User: Which surface of this target does the nanobody cover, and what holds it there? The target is the serine-tRNA synthetase type1 N-terminal domain-containing protein from Nitrospirota, possibly one domain of a longer chain.
Target sequence: MWKRIKNNFDSGIGRIKWFSSILSERMKIEFSVIKLVSDRDKKEKERAEKLRLIGERVFELKEQQDKNVLKDKVIAGSISEIEKLNAEIEDINKKVSEVSKVEG
Starting nanobody: EVQLVESGGGLVQAGGSLRLSCAASGSTISDNAMGWYRQAPGKQRVVVASILENGSAYYSNSVKGRFTISRDNAKNTVYLQMNSLKPEDTAVYYCWLLKDDGIAYWGQGTQVTVSS

Co-folded model of the target and the binder:
């Protein structure tokens, strides 16, 4: 009989559930760090894509003589998403630092 | 169903090299974090190396600079190149794959024995 092991990282980064009871506490910590770093890298890639979209949209608007690009729907939406991603990435960085101190 | 098959283990003298292979089926390696852990007799399993979906690689301090993890997406296979082997590297080496649903998969393991 095996038992699924739940991860204590429930605070908005996603959960890592271990399905084997043979995992040591050390391995659970290591897998948790791997998943946190993976999630952070995905969010950093998404953030870069949003910045790219902002740049393309600004380039499109240069021909229209639009005076307030920050009110453009695409740009404002992308900025809002970048702010959310920044907060999520910072939260992950804090969690990685905290888990690394326990490990090390 | 995800299946992982390790190979490439054996007996080698200290200072020697081995290359472990991990063939995956039932899941695409490029979509998942993967890696290796090892278990020496009477000891707990410890992660040795990992490779993320974007190709970034991470190593335990005990193997950093000596081991290299890599992948070949066309063969759906992950490798662990082990150089400058030491007797303390003697262990069963297991490949693992970490799914987003929180389930870790591993294979049968391959024995690595480093004689002094």
């Amino acid at each position: 009989m095996w038992k699924r092991i739940k991860n204590n990282f429930d605070s908005g980064i996603g959960r890592i559930k271990w399905f084997s009871s043979i995992l040591s506490e050390r391995m659970k910590i290591e897998f948790s760090v791997i998943k946190l770093v993976s999630d952070r890298d995905k969010k950093e890639k998404e953030r870069a894509e949003k910045l790219r979209l902002i740049g393309e949209r600004v380039f499109e608007l240069k021909e229209q003589q639009d005076k307030n690009v920050l009110k453009d729907k695409v740009i404002a939406g992308s900025i809002s998403e970048i702010e959310k991603l920044n907060a999520e990435i910072e939260d992950i960085n804090k969690k990685v630092s905290e888990v690394s101190k326990v490990e090390g | 169903e995800v299946q992982l098959v390790e190979s490439g283990g054996g007996l080698v003298q200290a200072g020697g090299s081995l290359r472990l292979s991990c063939a995956a089926s039932g899941s695409t390696i490029s979509d998942n974090a993967m890696g290796w852990y090892r278990q020496a007799p009477g000891k707990q399993r410890v992660v040795v190396a990992s490779i993320l979906e974007n190709g970034s690689a991470y190593y335990s301090n005990s193997v950093k600079g000596r081991f290299t993890i890599s992948r070949d997406n066309a063969k759906n296979t992950v490798y662990l190149q082990m150089n400058s082997l030491k007797p303390e590297d003697t262990a069963v080496y297991y490949c693992w794959l970490l799914k987003d649903d929180g389930i870790a998969y591993w294979g049968q393991g391959t024995q690595v024995t480093v004689s002094s």

Reply: It covers one face of a long target helix, from Met27 to Lys42, plus the neighboring loop at Trp18. That face mixes greasy residues (Phe31, Ile34, Val37) with charged ones (Glu30, Lys35, Asp41, Lys42). Binder residues Trp96 and Leu98 cover the greasy part, Val47 lies over Glu30 and Phe31, and Glu53 and Asp100 form salt bridges with lysines. Numbering is sequential along each chain. The structures and the binding outcomes are all a model's estimates, probably sensible ones, but nothing here is measured.

User: Take Asn54Ser + Tyr58Leu, both in CDR2. Asn54 hydrogen-bonds to target Asp41, and Tyr58 rests on target Val37. What happens?

Reply: The variant is predicted to bind better, and both substitutions enter the working design. Ser54 keeps the hydrogen bond to Asp41, while Leu58 has no steady target contact. The binder also settles differently: Ile103 now lies against Lys17 and Trp106 against Leu23, but Asp100 loses its salt bridge with Lys35. The local contacts don't explain the gain, and the two changes can't be separated.

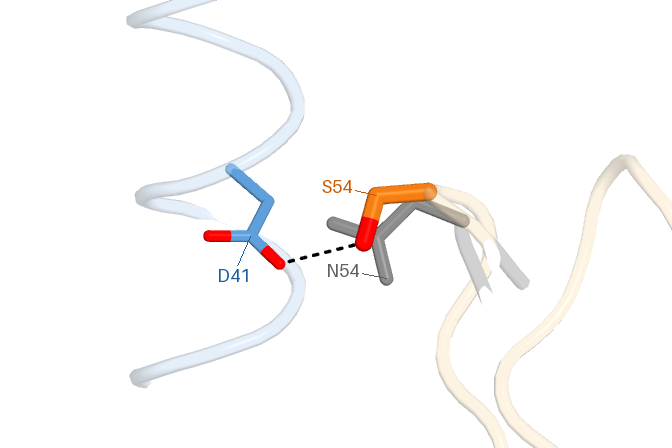
Asn54Ser beside target Asp41, with the old side chain in gray, the new one in orange and the target in blue. Each close-up shows one of several predicted models, with close polar atoms joined by dashes; the discussion ignores those that don't recur across predictions.

User: Now Leu52Tyr + Ser54Asn + Lys99Arg + Gly102Gln, two in CDR2 and two in CDR3?

Reply: Computed binding goes down, so the working design stays as it is. Before the change, Leu52 covers Val37, Ser54 bonds to Asp41, and Lys99 and Gly102 only skim the target near Lys35. The variant has no reliable modelled pose, so there are no new contacts to interpret. Any of the four could be responsible.

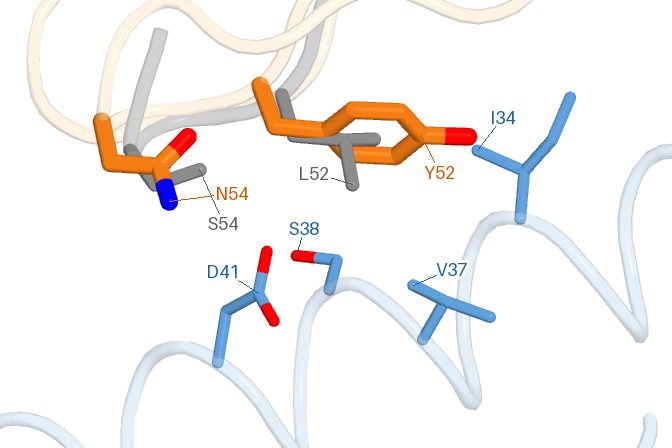
Leu52Tyr and Ser54Asn near target Val37, Ser38 and Asp41, with the variant laid onto the earlier design's pose.

User: What about Gly102Arg alone, in CDR3, where the glycine passes close to target Arg15, Ile16 and Lys35?

Reply: It comes out about even in the prediction and is not carried forward. Arg102 reaches only the edge of Phe19. Elsewhere, Asp100 loses its salt bridge with Lys42, and Ile103 and Trp106 lose their contacts with Lys17 and Leu23. Arg102 probably gains little because its positive charge finds no acidic partner here.

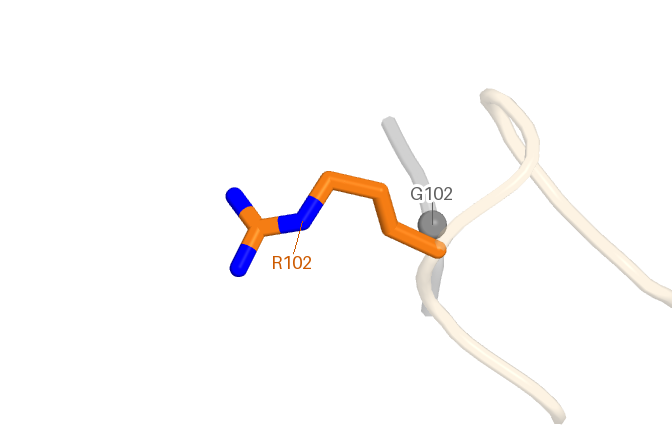
Gly102Arg, with the old binder laid onto the new pose and no target residue close enough to be drawn.

User: Next door, Ile103 lies against target Lys17. What does Ile103Asp do?

Reply: This variant is predicted to bind better, and Asp103 joins the working design. Asp103 makes only light contact with Lys17, but the pose moves and Asp100 regains its salt bridge with Lys35. Greasy isoleucine may simply be a poor neighbor for a charged lysine.

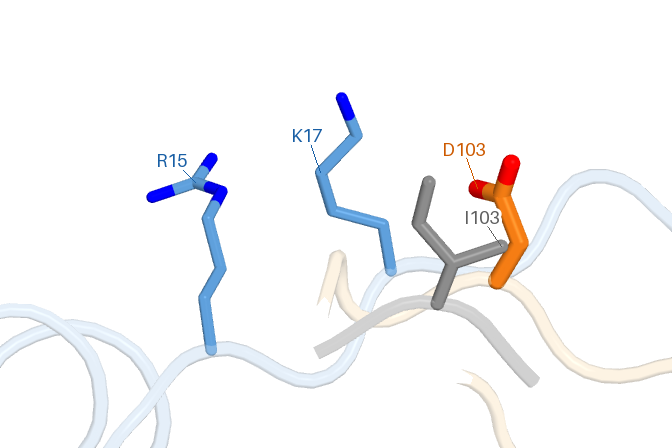
Ile103Asp near target Arg15 and Lys17.

User: In CDR1, Ala33 sits lightly against target Ile34. How about Ala33Phe?

Reply: Computed binding drops sharply, and Ala33 stays. No trustworthy pose comes with the variant, so its contacts can't be read. The likeliest reason is size: a large aromatic ring may not fit where a small side chain sits close to the helix.

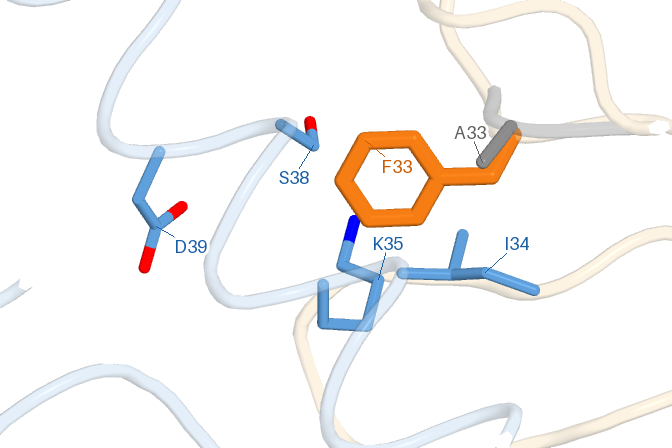
Ala33Phe near target Ile34 and Ser38, with the variant laid onto the earlier design's pose.

User: And Leu98Pro + Asp103Tyr? Leu98 currently covers target Phe31 and Lys35, and Asp103 skims Lys17.

Reply: The pair comes out far behind in the prediction, and neither is kept. Again there is no dependable pose. Proline restricts the backbone, so a disturbed CDR3 is one possible cause, but the data can't separate it from the effect of Tyr103.

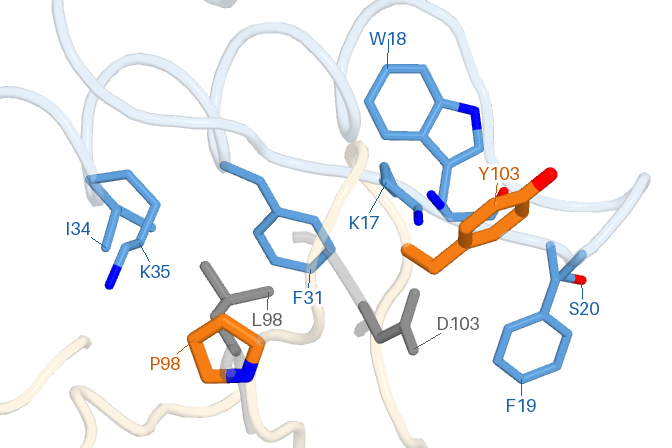
Leu98Pro and Asp103Tyr near target Lys17, Phe31 and Lys35, with the variant laid onto the earlier design's pose.

User: Ala104, also in CDR3, has no steady target contact. What does Ala104Ser change?

Reply: The variant is predicted to bind worse, so alanine remains. The binder shifts, and Ser104 only brushes target Phe31. A small polar side chain probably gains little beside an aromatic ring.

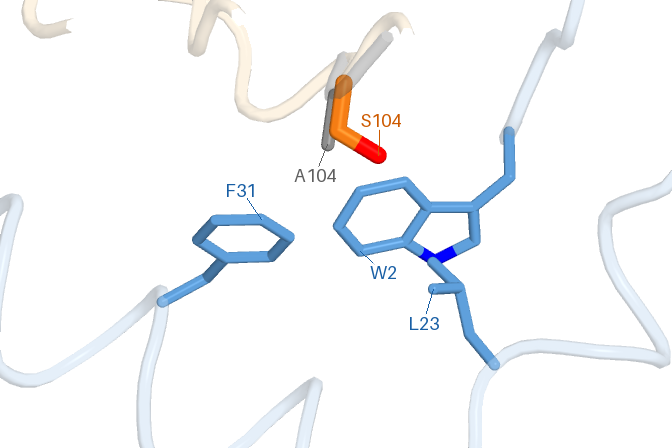
Ala104Ser near target Phe31 and Leu23, with the old binder laid onto the new pose.

User: At the same position, what about Ala104Leu?

Reply: Computed binding goes up, and Leu104 enters the working design. It covers Phe31, and its backbone pairs with that of Ile16. Gln44 also gains contact with Arg26, while Ser56 loses a hydrogen bond to Asp41 and Leu98 moves off Phe31 and Lys35. A larger greasy side chain plausibly suits Phe31 better than alanine or serine.

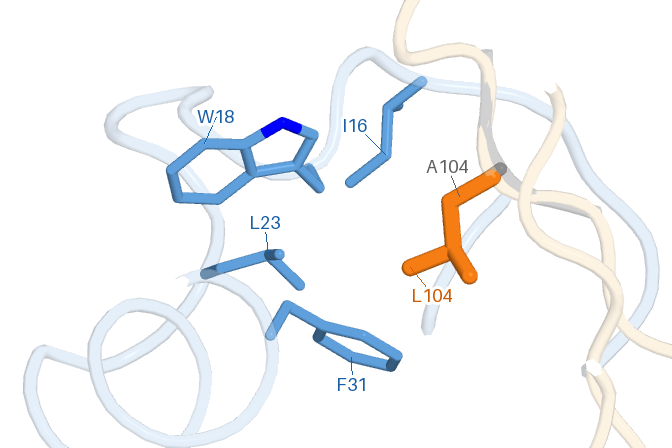
Ala104Leu near target Ile16 and Phe31, with the old binder laid onto the new pose.

User: Then Leu104Tyr + Tyr105Gln, where Tyr105 starts out lying against target Arg15?

Reply: It falls far behind the working design in the prediction, which therefore keeps Leu104 and Tyr105. Tyr104 still covers Phe31 and hydrogen-bonds to its backbone, but the pairing with Ile16 is gone. Gln105 has no steady contact. The pose shifts too, costing Arg45 its contact with Phe9 and its salt bridge with Asp10. With two changes at once, the blame can't be divided.

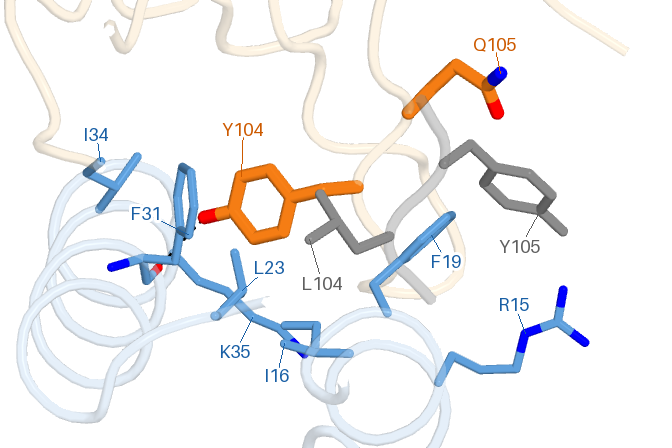
Leu104Tyr and Tyr105Gln near target Arg15, Ile16 and Phe31.

User: Back in CDR2, Ser56 sits at the edge of target Asp41. What does Ser56Arg do?

Reply: It is predicted to bind better, and Arg56 is carried forward. Arg56 forms a salt bridge with Asp41, although Arg40 is close enough to repel it. Gln44 loses Arg26 and Gln108 loses a backbone hydrogen bond with Gly12. The opposite charge at Asp41 probably outweighs these costs.

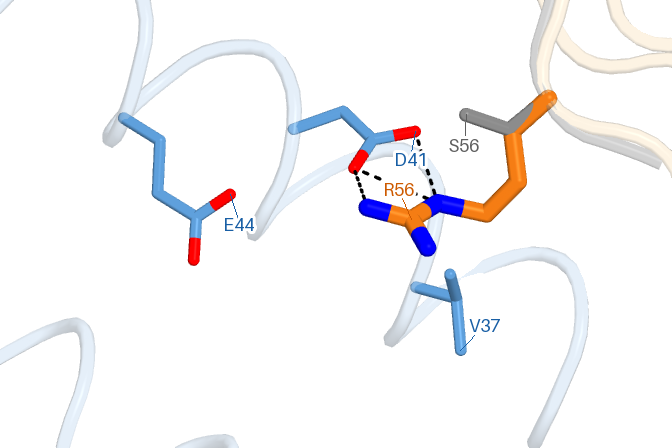
Ser56Arg near target Asp41 and Val37.

User: How does Ser54Asp + Tyr105Phe fare? Ser54 bonds to target Asp41, and Tyr105 bonds to and covers Arg15.

Reply: Much worse, by the prediction, so both original residues stay. Asp54 faces Asp41 with the same negative charge and loses the hydrogen bond. Phe105 still covers Arg15 but can't hydrogen-bond to it. Repulsion at Asp41 is a likely contributor, though neither change was tested alone.

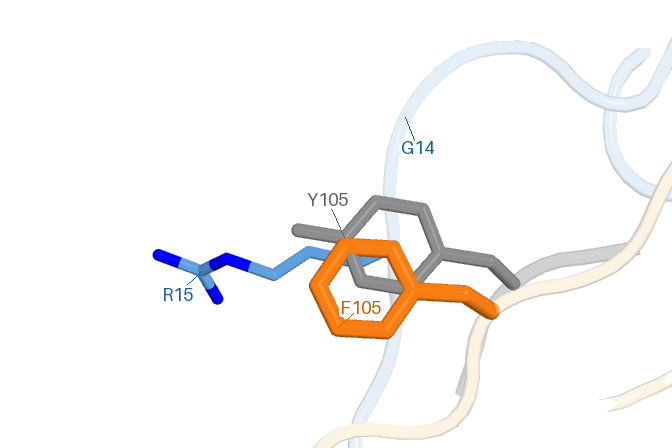
Tyr105Phe near target Arg15 and Gly14.

User: Ala33 again, this time as Ala33Asn?

Reply: No real change in computed binding, and the working design keeps Ala33. Asn33 lies against Ile34 and hydrogen-bonds to Ser38, and Leu52 also reaches Ser38. In exchange, Glu53 loses its hydrogen bond to Ser38 and its packing against Lys42. The gains and losses seem to cancel.

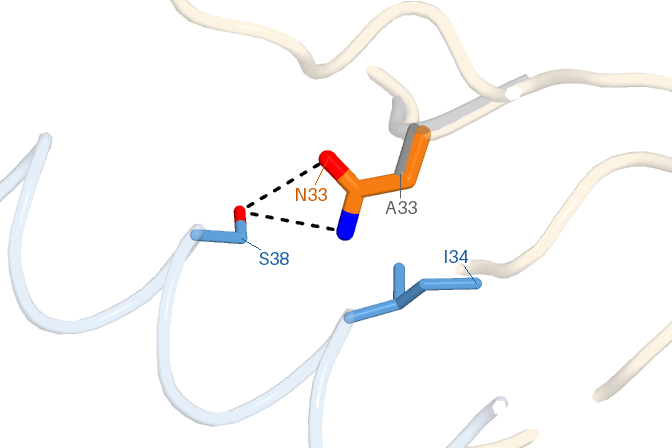
Ala33Asn near target Ile34 and Ser38.

User: In CDR3, Asp101 hydrogen-bonds to target Lys17 through its backbone. What about Asp101Thr?

Reply: The prediction puts it level with the working design, which stays unchanged. Thr101 makes the same backbone hydrogen bond to Lys17, and Gln44 regains Arg26. Since the contact comes from the backbone, the side chain probably matters little here.

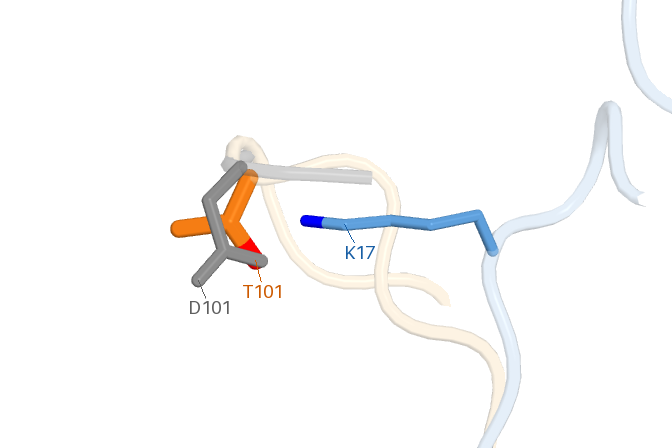
Asp101Thr near target Lys17.

User: What does Arg56Met do to the salt bridge with target Asp41?

Reply: It removes it, and the variant is predicted to bind worse, so Arg56 stays. Met56 lies only loosely near Val37 and Asp41, and Ser54 loses some of its packing against Asp41. Losing the positive charge is the likely reason.

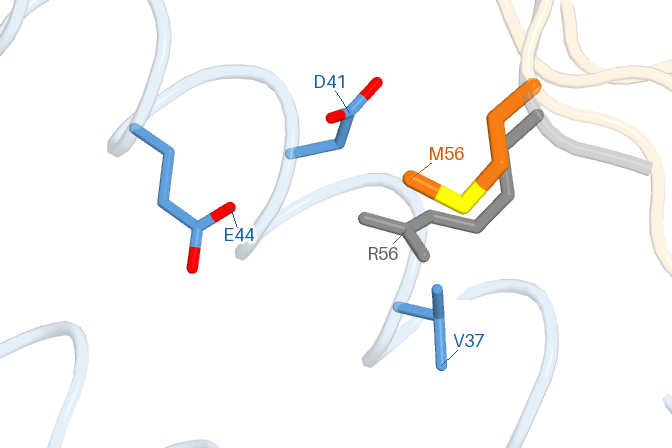
Arg56Met near target Val37 and Asp41.

User: Asp103 now forms salt bridges with target Arg15 and Lys17. What about Asp103Gly?

Reply: Computed binding stays about the same, and Asp103 is retained. Gly103 gives up both salt bridges and keeps only slight contact with Lys17. The contacts don't explain why that costs so little, but they warn against counting every salt bridge as a large gain.

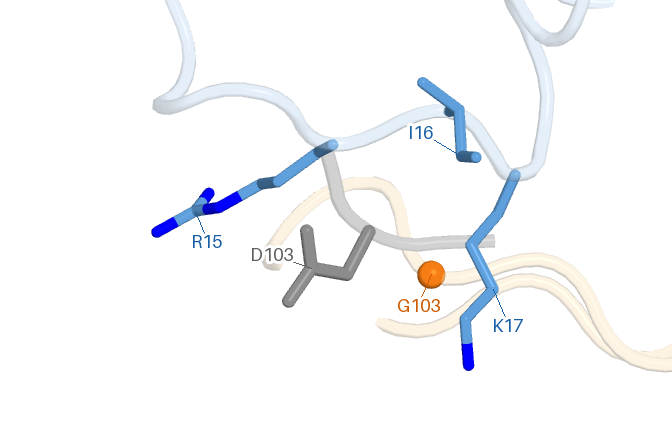
Asp103Gly near target Arg15 and Lys17.

User: Now a broader variant: Ser50Ile + Leu52Ala + Asp101Pro + Asp103Asn?

Reply: It comes out far behind in the prediction, and none of the four is kept. In the working design, Ser50 touches Ile34, Leu52 covers Val37, Asp101 bonds to Lys17 and Asp103 bridges Arg15 and Lys17. The variant has no reliable pose, so what replaces those contacts is unknown, as is which change does the harm.

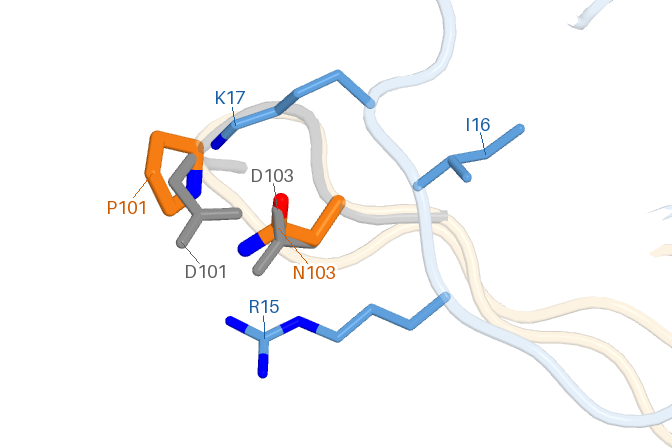
Asp101Pro and Asp103Asn near target Arg15 and Lys17, with the variant laid onto the earlier design's pose.

User: And Ile29Val + Ala33Asn + Lys99Asn + Gly102Asp, spread over CDR1 and CDR3?

Reply: This variant is predicted to bind better, and all four substitutions enter the working design. Asp102 keeps the backbone pairing with Trp18 and adds a hydrogen bond to it, contact with Trp18 and Phe19, and a salt bridge with Lys35. Asn33 again reaches Ile34 and Ser38, Asn99 only grazes Lys35, and residue 29 touches nothing steadily before or after. Ala33Asn alone made no real difference, so Asp102 is the most plausible contributor, but it isn't isolated.

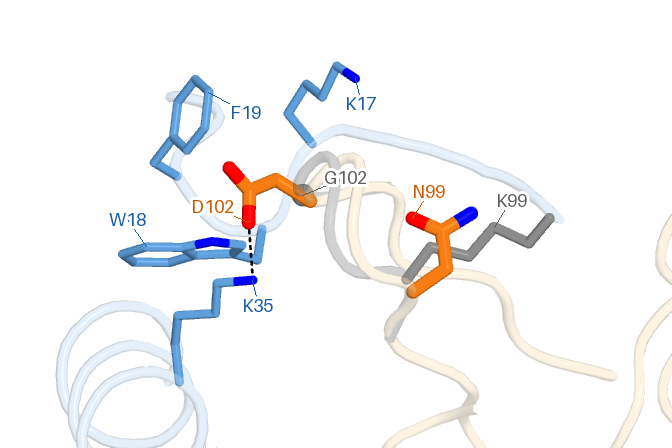
Gly102Asp and Lys99Asn near target Trp18, Phe19 and Lys35.

User: What if Leu104 becomes threonine, Leu104Thr?

Reply: Computed binding goes down, and Leu104 stays. Thr104 still touches Phe31 but loses Trp18 and the backbone pairing with Ile16. Arg45 also loses its salt bridge with Asp10, and Tyr105 its hydrogen bond to Arg15. Threonine is smaller and more polar than leucine, which probably suits this greasy spot less well.

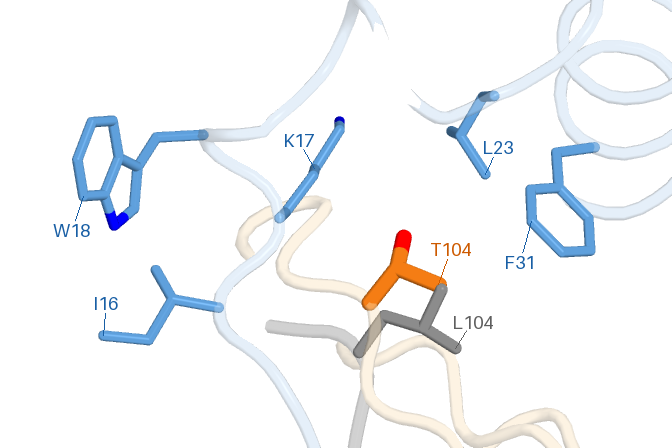
Leu104Thr near target Ile16, Trp18 and Phe31.

User: So which design is best overall, and what does this target want from a binder?

Reply: The best is the working design with Ile29Val, Ala33Asn, Asn54Ser, Ser56Arg, Tyr58Leu, Lys99Asn, Gly102Asp, Ile103Asp and Ala104Leu. It is predicted to bind far better than the start.
Final nanobody: EVQLVESGGGLVQAGGSLRLSCAASGSTVSDNNMGWYRQAPGKQRVVVASILESGRALYSNSVKGRFTISRDNAKNTVYLQMNSLKPEDTAVYYCWLLNDDDDLYWGQGTQVTVSS

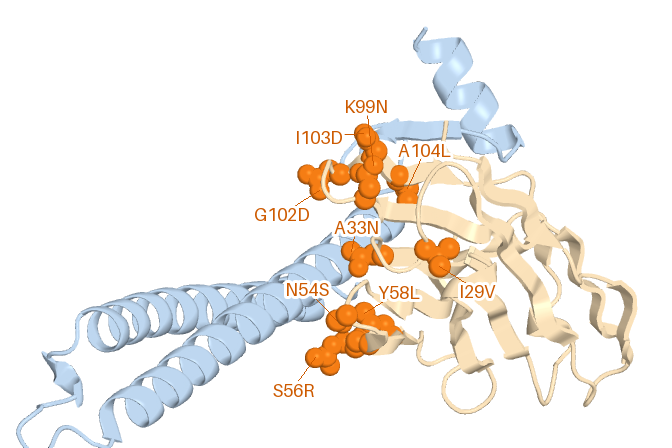
The whole final complex, with the target in pale blue, the binder in pale orange and the side chains that differ from the start as orange spheres.

The clearest lesson is at position 104. The predictions favor leucine there, against Phe31 and Trp18; alanine, serine and threonine all come out behind. At 56 they favor a positive charge facing Asp41, since serine and methionine both do worse. At 54, a small polar residue that bonds to Asp41 looks suitable, and an acid looks risky, though it was tried only alongside another change.

Near Lys17, Lys35 and Arg15, acidic residues fit the surroundings. Asp102 is promising but unisolated, while arginine there gains nothing. At 103, aspartate is favored over isoleucine, yet glycine does about as well. Position 101 tolerates threonine, consistent with a backbone contact.

Position 33 should stay small: alanine and asparagine are about equal, and phenylalanine is strongly disfavored. Keeping Tyr105 over Arg15 and Leu52 over Val37 seems prudent, as does avoiding proline at 98 or 101, but those changes were tried only in combinations. Trp96, Val47, Arg45 and Trp106 also carry much of the modelled interface; no substitution tests them, so their importance is inferred from contacts alone.